Tracing substitutions in a minibinder against a GreA/GreB family elongation factor

The target, a GreA/GreB family elongation factor from Ramlibacter monticola: MRAPHSGERKLTELDSVRLRKLTAAGAFPQLADILDDAQLLPSHAIPPDVVTMYARFVIRDLKLQRRQILVVCYPADADPSTGSISVLSPAGMGLIGRTVGALAQWTGPGGEETVAQIEGILFQPEATGDYVT

The starting binder, 89 residues long: MNEDLDKLSLEEKRKLLKKRLKKFYNWVKNQIEEWKKKGASKEAMKLALETYFKDYIAYAKGFGKKVFEEFKDTIKDIYEEFEKIINEP

Modelled complex:
């Protein structure tokens, strides 16, 4: 069996359906690519170490060795100043569906390249039985 | 932050944020042009624009109040410019 690519993602079937609606009419082609390549799982089967929608998780910036607590959310709920980042942002697309230990990479709003490691999940809706979030 | 802003003078911060704003403008412009080519809806493009500018404003505030206040109106004008572009055929 071939080892997973660094870009492989896991998504719940529910999140996949909701996210796909954002890509209608050719919108957000990067997100569409993520959805096309992701392993889709039922919500009850998603591993607890996956960054799912509305999971609260910790990243470490590898250049600065700084930690942040983030949540990836739908755009209406985004407030980047508090760590709630839209799935449509470069960071949200870089992080969604990745597992603890994985590296994520994106270009930040100042043009800087960010490489971060996902250190852990503090809260995942699916792990607590919340399959509707 | 990817940079140690605490070590920069006020003038150095101003020059850096100006440079980064130019990069941001060009990046957003390219995103909107690509989406128009792909036939994205105006609603989807406006949503992306709001997302990008929320991120940039949070980034710019990290330069300190005096520097951010200098660029606040320019950032707003750029947002409005892109809104107009999105609404064009």
């Amino acid at each position: 069996m071939r080892a997973p690519h660094s870009g492989e993602r896991k998504l719940t079937e529910l999140d996949s359906v909701r996210l796909r609606k954002l890509t209608a009419a050719g919108a957000f082609p990067q997100l569409a690519d993520i959805l096309d390549d992701a392993q889709l799982l039922p919500s009850h089967a998603i591993p607890p170490d996956v960054v799912t929608m509305y999971a609260r998780f910790v990243i470490r910036d590898l250049k600065l060795q700084r930690r942040q607590i983030l949540v990836v959310c739908y755009p209406a709920d985004a407030d980047p100043s508090t760590g709630s980042i839209s799935v449509l942002s470069p960071a949200g697309m870089g992080l969604i569906g990745r597992t603890v230990g994985a590296l994520a990479q994106w270009t930040g709003p100042g043009g800087e390249e960010t490489v971060a490691q996902i250190e852990g999940i503090l809260f995942q809706p699916e792990a607590t039985g919340d399959y509707v979030t | 932050m990817n940079e140690d802003l605490d070590k920069l003078s006020l003038e150095e911060k101003r020059k850096l944020l100006k440079k980064r704003l130019k990069k941001f403008y060009n990046w957003v412009k390219n995103q909107i042009e690509e989406w128009k080519k792909k036939g994205a809806s105006k609603e989807a493009m406006k949503l992306a624009l709001e997302t990008y500018f929320k991120d940039y404003i949070a980034y710019a505030k990290g330069f300190g109040k005096k520097v951010f206040e200098e660029f606040k109106d320019t950032i707003k004008d750029i947002y409005e410019e892109f809104e107009k572009i999105i609404n064009e055929p």

The site is largely nonpolar, taking in the target's Ala27 and Phe28, a patch around Pro75, Pro80 and Leu88, and a loop at Pro109 and Gly110. Target strand residues Arg66, Glu112 and Thr114 offer polar partners. Every structure and binding effect described here is predicted by computation, not measured. Each variant is made from and compared with the working design, the best binder so far. Substitutions are always in the binder.

Problem. Asn2Leu replaces a loop residue that lies against target Glu112 and hydrogen-bonds to Thr114. Ala44Leu, in helix 2, enlarges a contact with target Ala27. How does binding compare?

Solution. It is predicted to be worse. The variant cannot be placed reliably on the target, so blaming a lost hydrogen bond is only a guess.

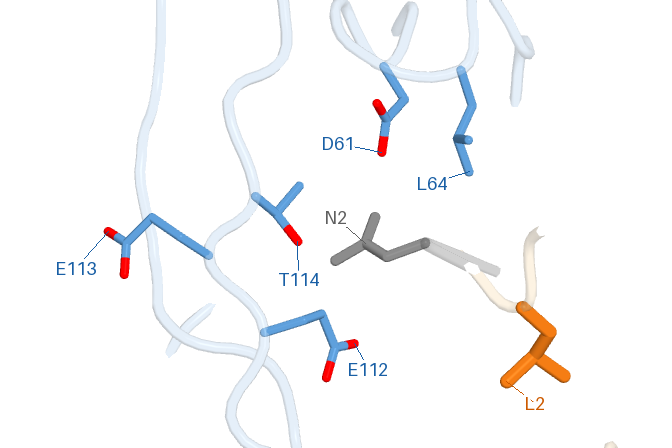
Asn2Leu laid onto the earlier pose near target Glu112 and Thr114, with the old side chain gray, the new one orange and target residues blue. The close-ups each come from a single predicted structure, whose polar contacts are dashed; the text goes by what most predictions agree on, which may be fewer bonds.

Problem. In helix 2, Leu47 rests on target Pro75 and Leu88, and Tyr52 on target Pro90. How would Leu47Phe with Tyr52Phe change engagement?

Solution. Predicted engagement weakens, and no dependable pose emerges. A rigid ring may fit poorly at 47, or the tyrosine hydroxyl may be missed.

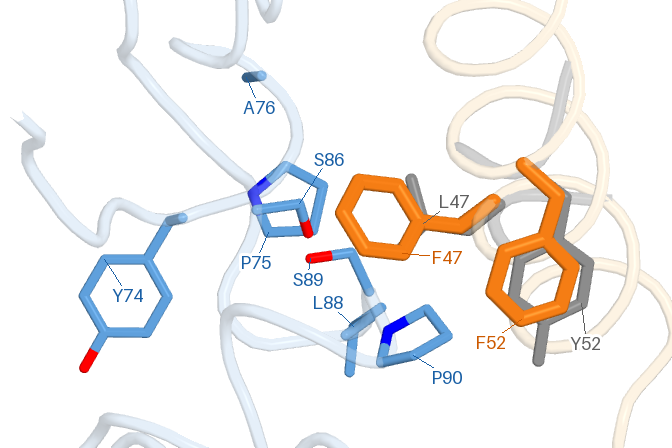
Leu47Phe and Tyr52Phe laid onto the earlier pose, with target Pro75, Leu88 and Pro90.

Problem. Met1 grazes target Leu64 and Arg66, while Tyr59 in helix 2 covers target Pro109 and Gly110. Would Met1Lys with Tyr59Met be a step backward?

Solution. No, the prediction is more like standing still, and the working design stays. Lys1 brushes target Lys63, and Met59 only skims the tyrosine's former partners and Glu112, at no apparent net cost.

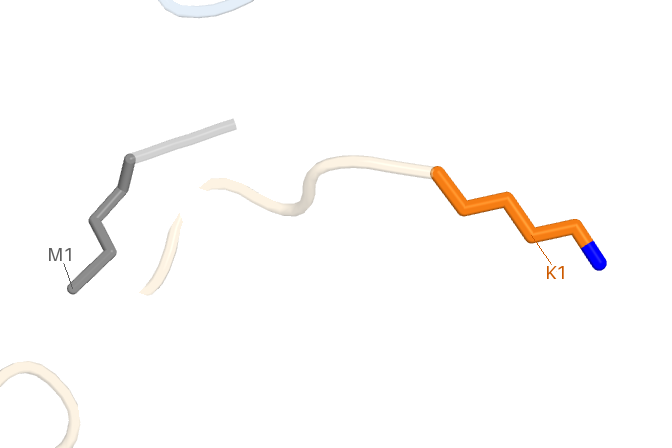
Met1Lys, with the old binder laid onto the new pose and no target residue close enough to draw.

Problem. Leu47Arg puts a charge where leucine meets target Pro75 and Leu88. Ala58Ser alters a light helix 2 contact with target Pro80 and Ser81. Keep, cut, or indifferent?

Solution. Cut; computed binding worsens. The pose is uncertain, but burying a charge against nonpolar side chains is a plausible cost.

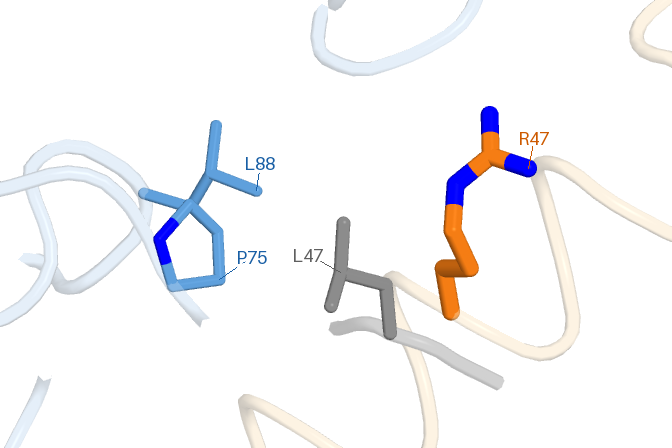
Leu47Arg beside target Pro75 and Leu88.

Problem. Trp27 in helix 1 leans on target Pro90, and Tyr56 in helix 2 on target Pro109. Can a variant with Trp27Phe and Tyr56Phe out-bind the working design?

Solution. Yes, it is predicted to, and both substitutions carry forward. Phe27 has no lasting target contact, while Phe56 stays on Pro109. A less polar ring may suit that proline, though either change could be responsible.

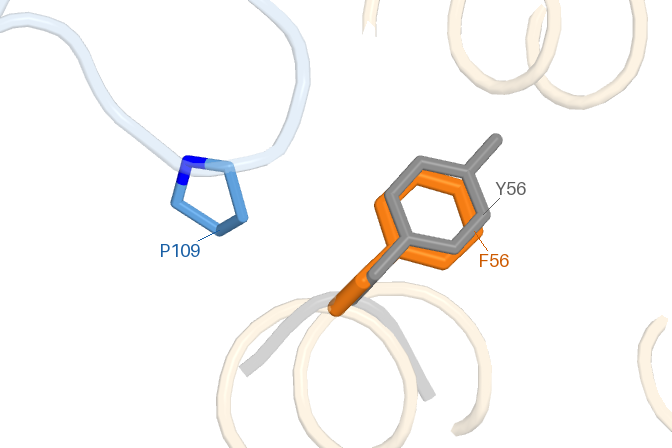
Tyr56Phe beside target Pro109.

Problem. Leu47His changes the residue on target Pro75 and Leu88, and Phe56Tyr restores the hydroxyl by target Pro109. Is this variant predicted to be the better binder?

Solution. No, it is predicted to be far worse, with no trustworthy pose. Histidine may be too polar for this patch, and the reversal at 56 may add to the loss.

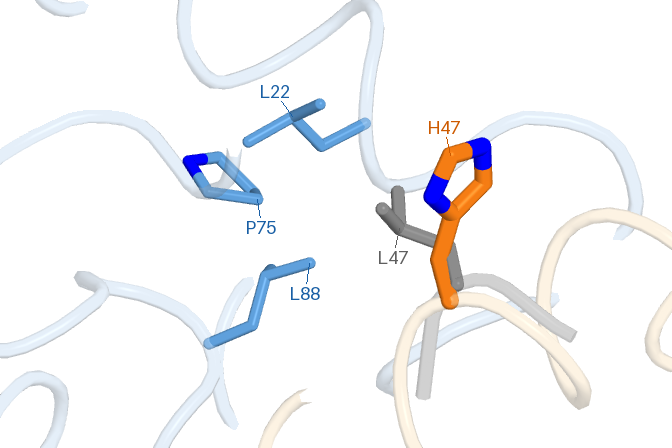
Leu47His with target Leu22, Pro75 and Leu88.

Problem. Lys23 in helix 1 brushes target Gly110 and Gly111. Lys54 in helix 2 hydrogen-bonds to the target's Ala78 backbone and lies on Pro80. Following Lys23Leu and Lys54Asp, how does binding compare?

Solution. Modelled binding is far worse, and the new contacts are uncertain. Aspartate may be too short to reach Pro80 and is a poor helix former, but Leu23 could also be at fault.

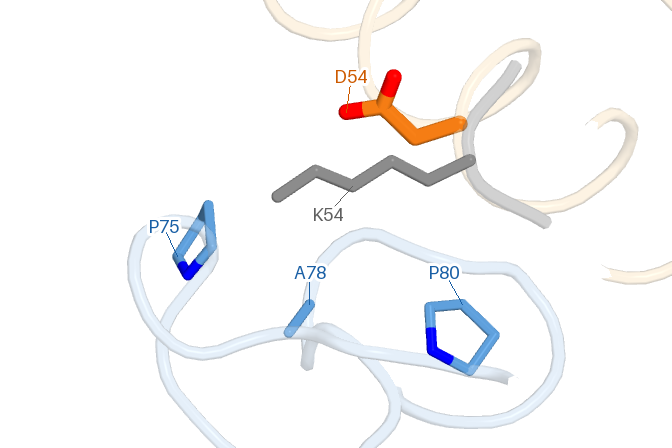
Lys54Asp with target Pro75, Ala78 and Pro80.

Problem. In helix 1, Trp35 has no stable target contact and Lys38 grazes target Pro29. How would Trp35Met with Lys38Asn change engagement?

Solution. Predicted engagement strengthens greatly, and this becomes the working design. Met35 settles on target Ala27, Asn38 brushes target Ala25, and Met1 gains contact with target Glu112. Flexible methionine may fit where bulky tryptophan cannot, although its share of the gain is unknown.

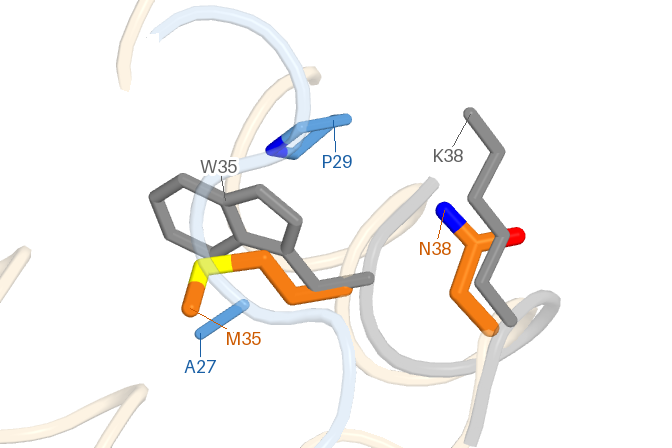
Trp35Met and Lys38Asn with target Ala27 and Pro29.

Problem. In helix 2, Thr51 sits against target Leu88 and Ser89, while Gly62 makes no consistent contact. Would Thr51Ser with Gly62Arg be a step backward?

Solution. Yes, predicted binding worsens. Ser51 hydrogen-bonds to target Ser86 and Lys54 to the target's Pro75 backbone, but Arg62 finds no partner, Leu47 leaves target Leu88 and Met1 leaves target Glu112. The new bonds may not repay the lost packing.

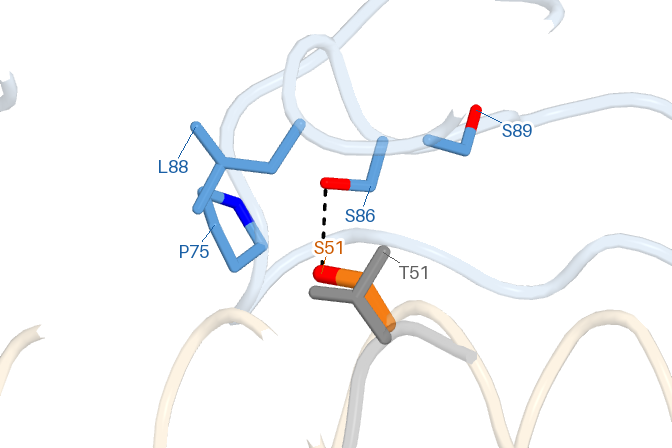
Thr51Ser with target Ser86, Leu88 and Ser89.

Problem. Ala48Gly removes a helix 2 methyl group resting on target Phe28. Tyr52Trp enlarges a residue that by now has no steady partner. Keep, cut, or indifferent?

Solution. Keep both; computed binding improves. Gly48 and Trp52 lightly touch target Phe28, and Trp52 also grazes target Leu88, while Met1 slips off target Glu112. Glycine may make room for the larger ring one turn away, but such faint contacts explain little.

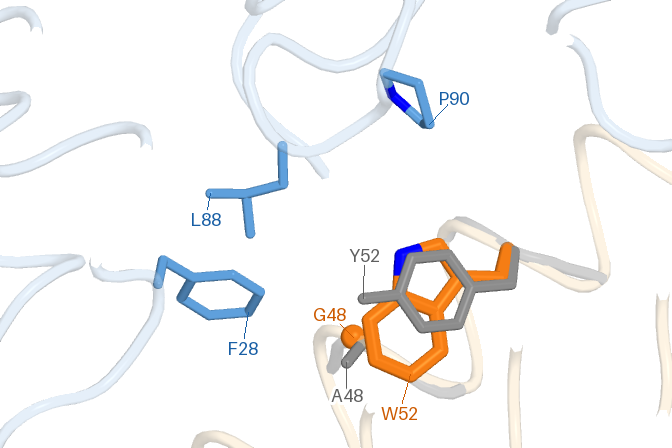
Ala48Gly and Tyr52Trp with target Phe28, Leu88 and Pro90.

Problem. Lys23 skims target Gly110, and Ala44 skims target Ala27 and Phe28. Can Lys23Asn with Ala44Gln out-bind the working design?

Solution. No, the prediction is a tie, and neither is kept. Asn23 hydrogen-bonds to the target backbone at Gly110, and Gln44 does so at Leu22 and Ala24. Lost packing, including that of Tyr59 on target Pro109 and Gly110, may cancel the benefit.

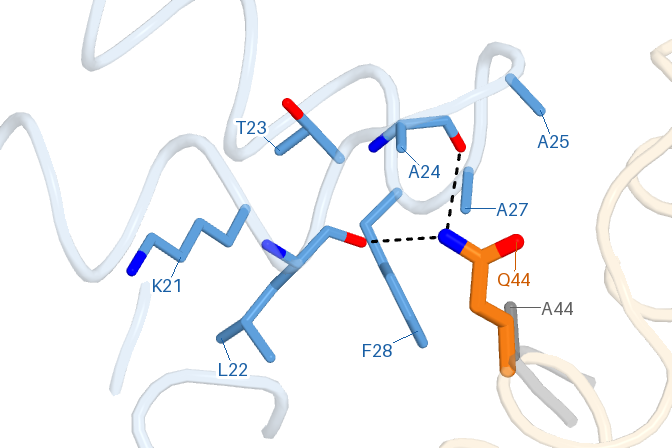
Ala44Gln with target Leu22, Ala24 and Ala27.

Problem. Loop residue Asp4 forms a salt bridge with target Arg66, and Tyr59 covers target Pro109 and Gly110. Is a variant with Asp4Phe and Tyr59Phe predicted to bind better?

Solution. No, it is predicted to bind worse. Phe59 retains both partners, whereas Phe4 holds none, pointing to the missing salt bridge as the likelier cause.

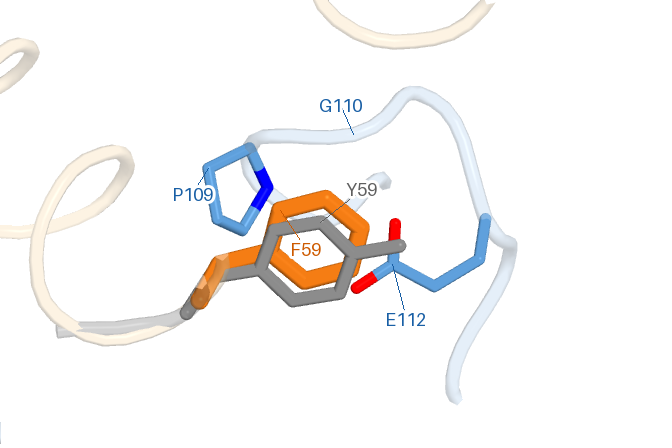
Tyr59Phe with target Pro109, Gly110 and Glu112.

Problem. Phe24 in helix 1 grazes target Pro109, and Trp52 grazes target Phe28 and Leu88. Following Phe24Met and Trp52Met, how does binding compare?

Solution. It is computed to be worse. Met24 presses on target Pro109 and Met52 brushes it, while Tyr59 loses that loop. Giving up aromatic contacts may outweigh new polar ones, such as a salt bridge from Asp6 to target Arg66.

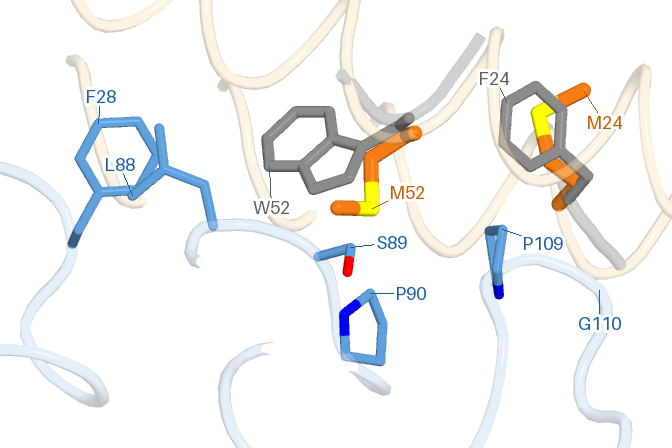
Phe24Met and Trp52Met with target Phe28, Leu88 and Pro109.

Problem. Asp4Tyr replaces the partner of target Arg66, and Ala44Val adds branching at a light contact with target Ala27 and Phe28. How would engagement change?

Solution. It weakens sharply in the prediction. Tyr4 has no stable contact. Val44 meets target Phe28, but Ala40 loses target Ala27 and Phe56 loses target Pro109. The broken salt bridge and shifted packing may both matter, despite contacts gained elsewhere.

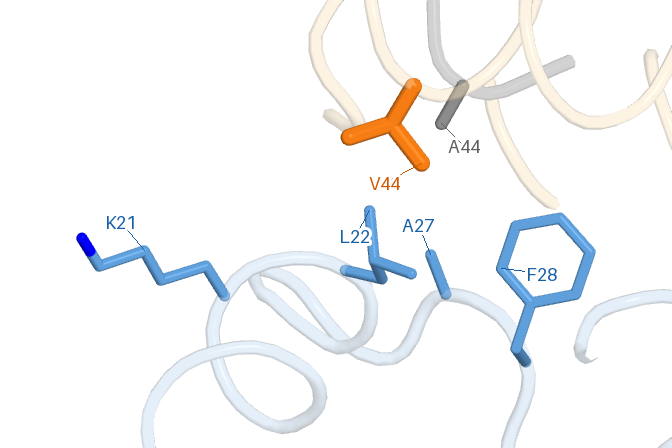
Ala44Val with target Leu22, Ala27 and Phe28.

Problem. Asn2 now hydrogen-bonds to target Glu112 and Thr114, and Met35 rests on target Ala27 and Phe28. Would Asn2Asp with Met35Ser be a step backward?

Solution. Yes, a large one in predicted binding. Asp2 merely brushes target Leu64, and Ser35 keeps no partner. Aspartate lacks the amide's hydrogen-bond donor and may be repelled by Glu112, while serine is probably too small to replace methionine.

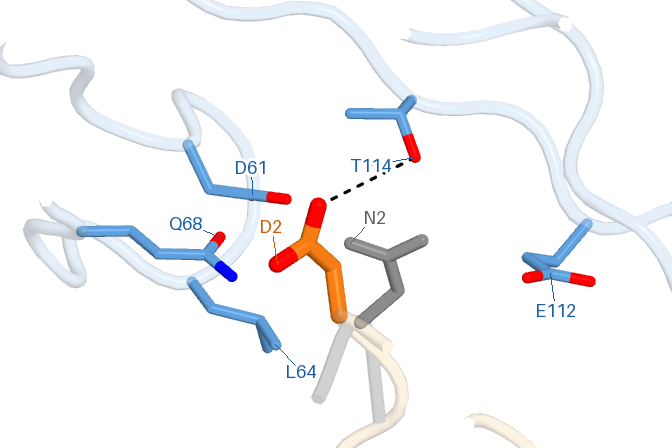
Asn2Asp with target Leu64, Glu112 and Thr114.

Problem. Phe24Met alters a faint contact with target Pro109. Lys54Glu reverses the charge of the residue bonded to the target's Ala78 backbone and lying on Pro80. Keep, cut, or indifferent?

Solution. Indifferent; predicted binding is flat, and the working design stands. Glu54 loses the hydrogen bond but stays on Pro80, suggesting that reach matters more than charge. Met24 takes over target Pro109 from Phe56 and Tyr59, and new polar contacts from binder Asp6 and Arg20 may offset the losses.

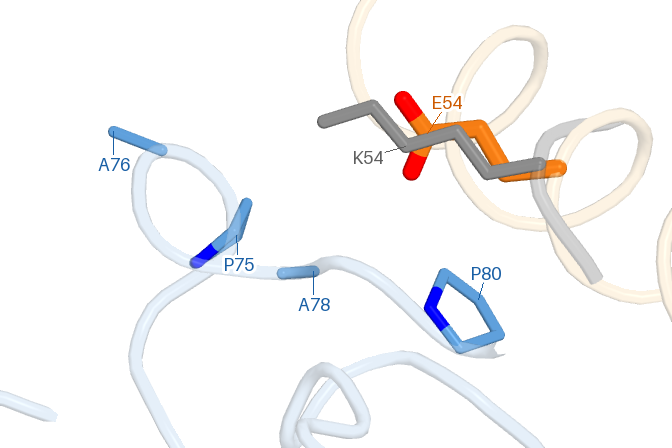
Lys54Glu with target Pro75, Ala78 and Pro80.

Problem. Asn2 bonds to target Glu112 and Thr114, and Asp55 in helix 2 lies against target Pro109. Can Asn2Leu with Asp55Ser out-bind the working design?

Solution. No, it is predicted to fall short. Leu2 has no lasting contact, Ser55 only skims target Pro80, Ser89 and Pro109, and Tyr59 loses its packing. Leucine's inability to make the amide's hydrogen bonds probably contributes.

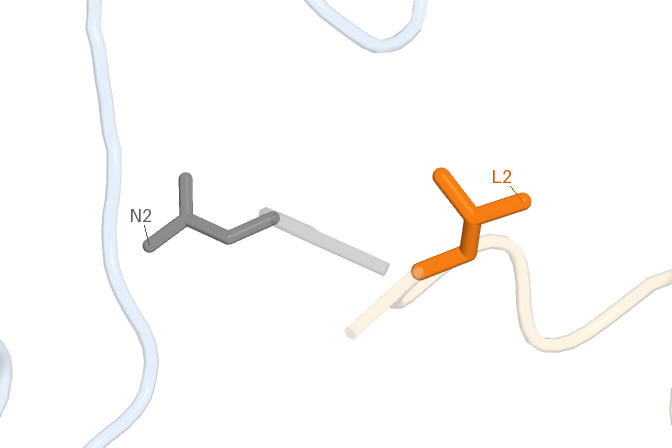
Asn2Leu, with the old binder laid onto the new pose and no target residue near enough to show.

Problem. Phe27 has no steady target partner, while Met35 sits on target Ala27 and Phe28. Is a variant with Phe27Leu and Met35Lys predicted to be the better binder?

Solution. No, it is predicted to be worse. Leu27 remains unengaged, and Lys35 trades packing for a hydrogen bond to the target's Ala27 backbone. A charged tip probably suits this nonpolar spot less well, though Leu27 could affect the binder's own fold.

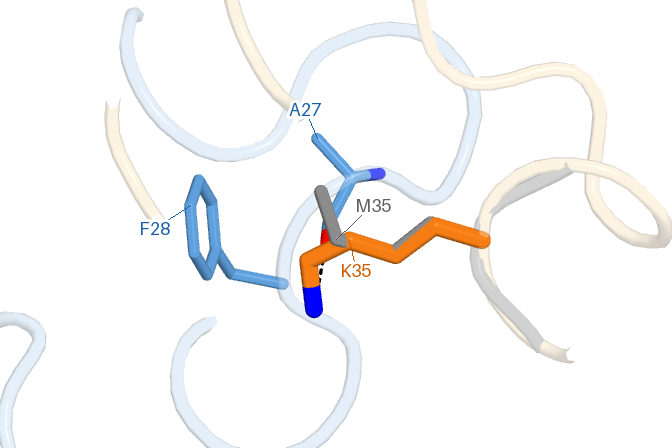
Met35Lys with target Ala27 and Phe28.

The best design overall carries Trp27Phe, Trp35Met, Lys38Asn, Ala48Gly, Tyr52Trp and Tyr56Phe. It is predicted to bind far better than the starting binder, with a confidently modelled interface.

Its sequence: MNEDLDKLSLEEKRKLLKKRLKKFYNFVKNQIEEMKKNGASKEAMKLGLETWFKDFIAYAKGFGKKVFEEFKDTIKDIYEEFEKIINEP

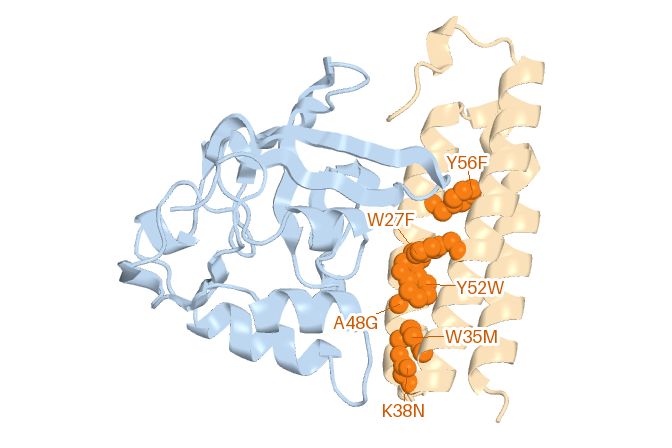
The final complex, with the target pale blue, the binder pale orange and side chains that differ from the start as orange spheres.

The predictions favor a binder with nonpolar packing across the site and polar anchors near its N-terminus, although paired substitutions make each position's role an inference. The packing comes from flexible Met35 on target Ala27 and Phe28, aliphatic Leu47 on target Pro75 and Leu88, Thr51 on target Leu88 and Ser89, and the rings of Phe56 and Tyr59 on target Pro109. Gly48 with Trp52 is favored as a pair, and position 54 appears to need a long side chain, of either charge, to reach target Pro80. The anchors are an amide at 2 for target Glu112 and Thr114, and an acid at 4 for target Arg66.

The predictions argue against rings or a positive charge at 47, serine or lysine at 35, larger hydrophobic residues at 44, and removing either anchor. Extra hydrogen bonds bring no predicted gain here when they come at the expense of packing.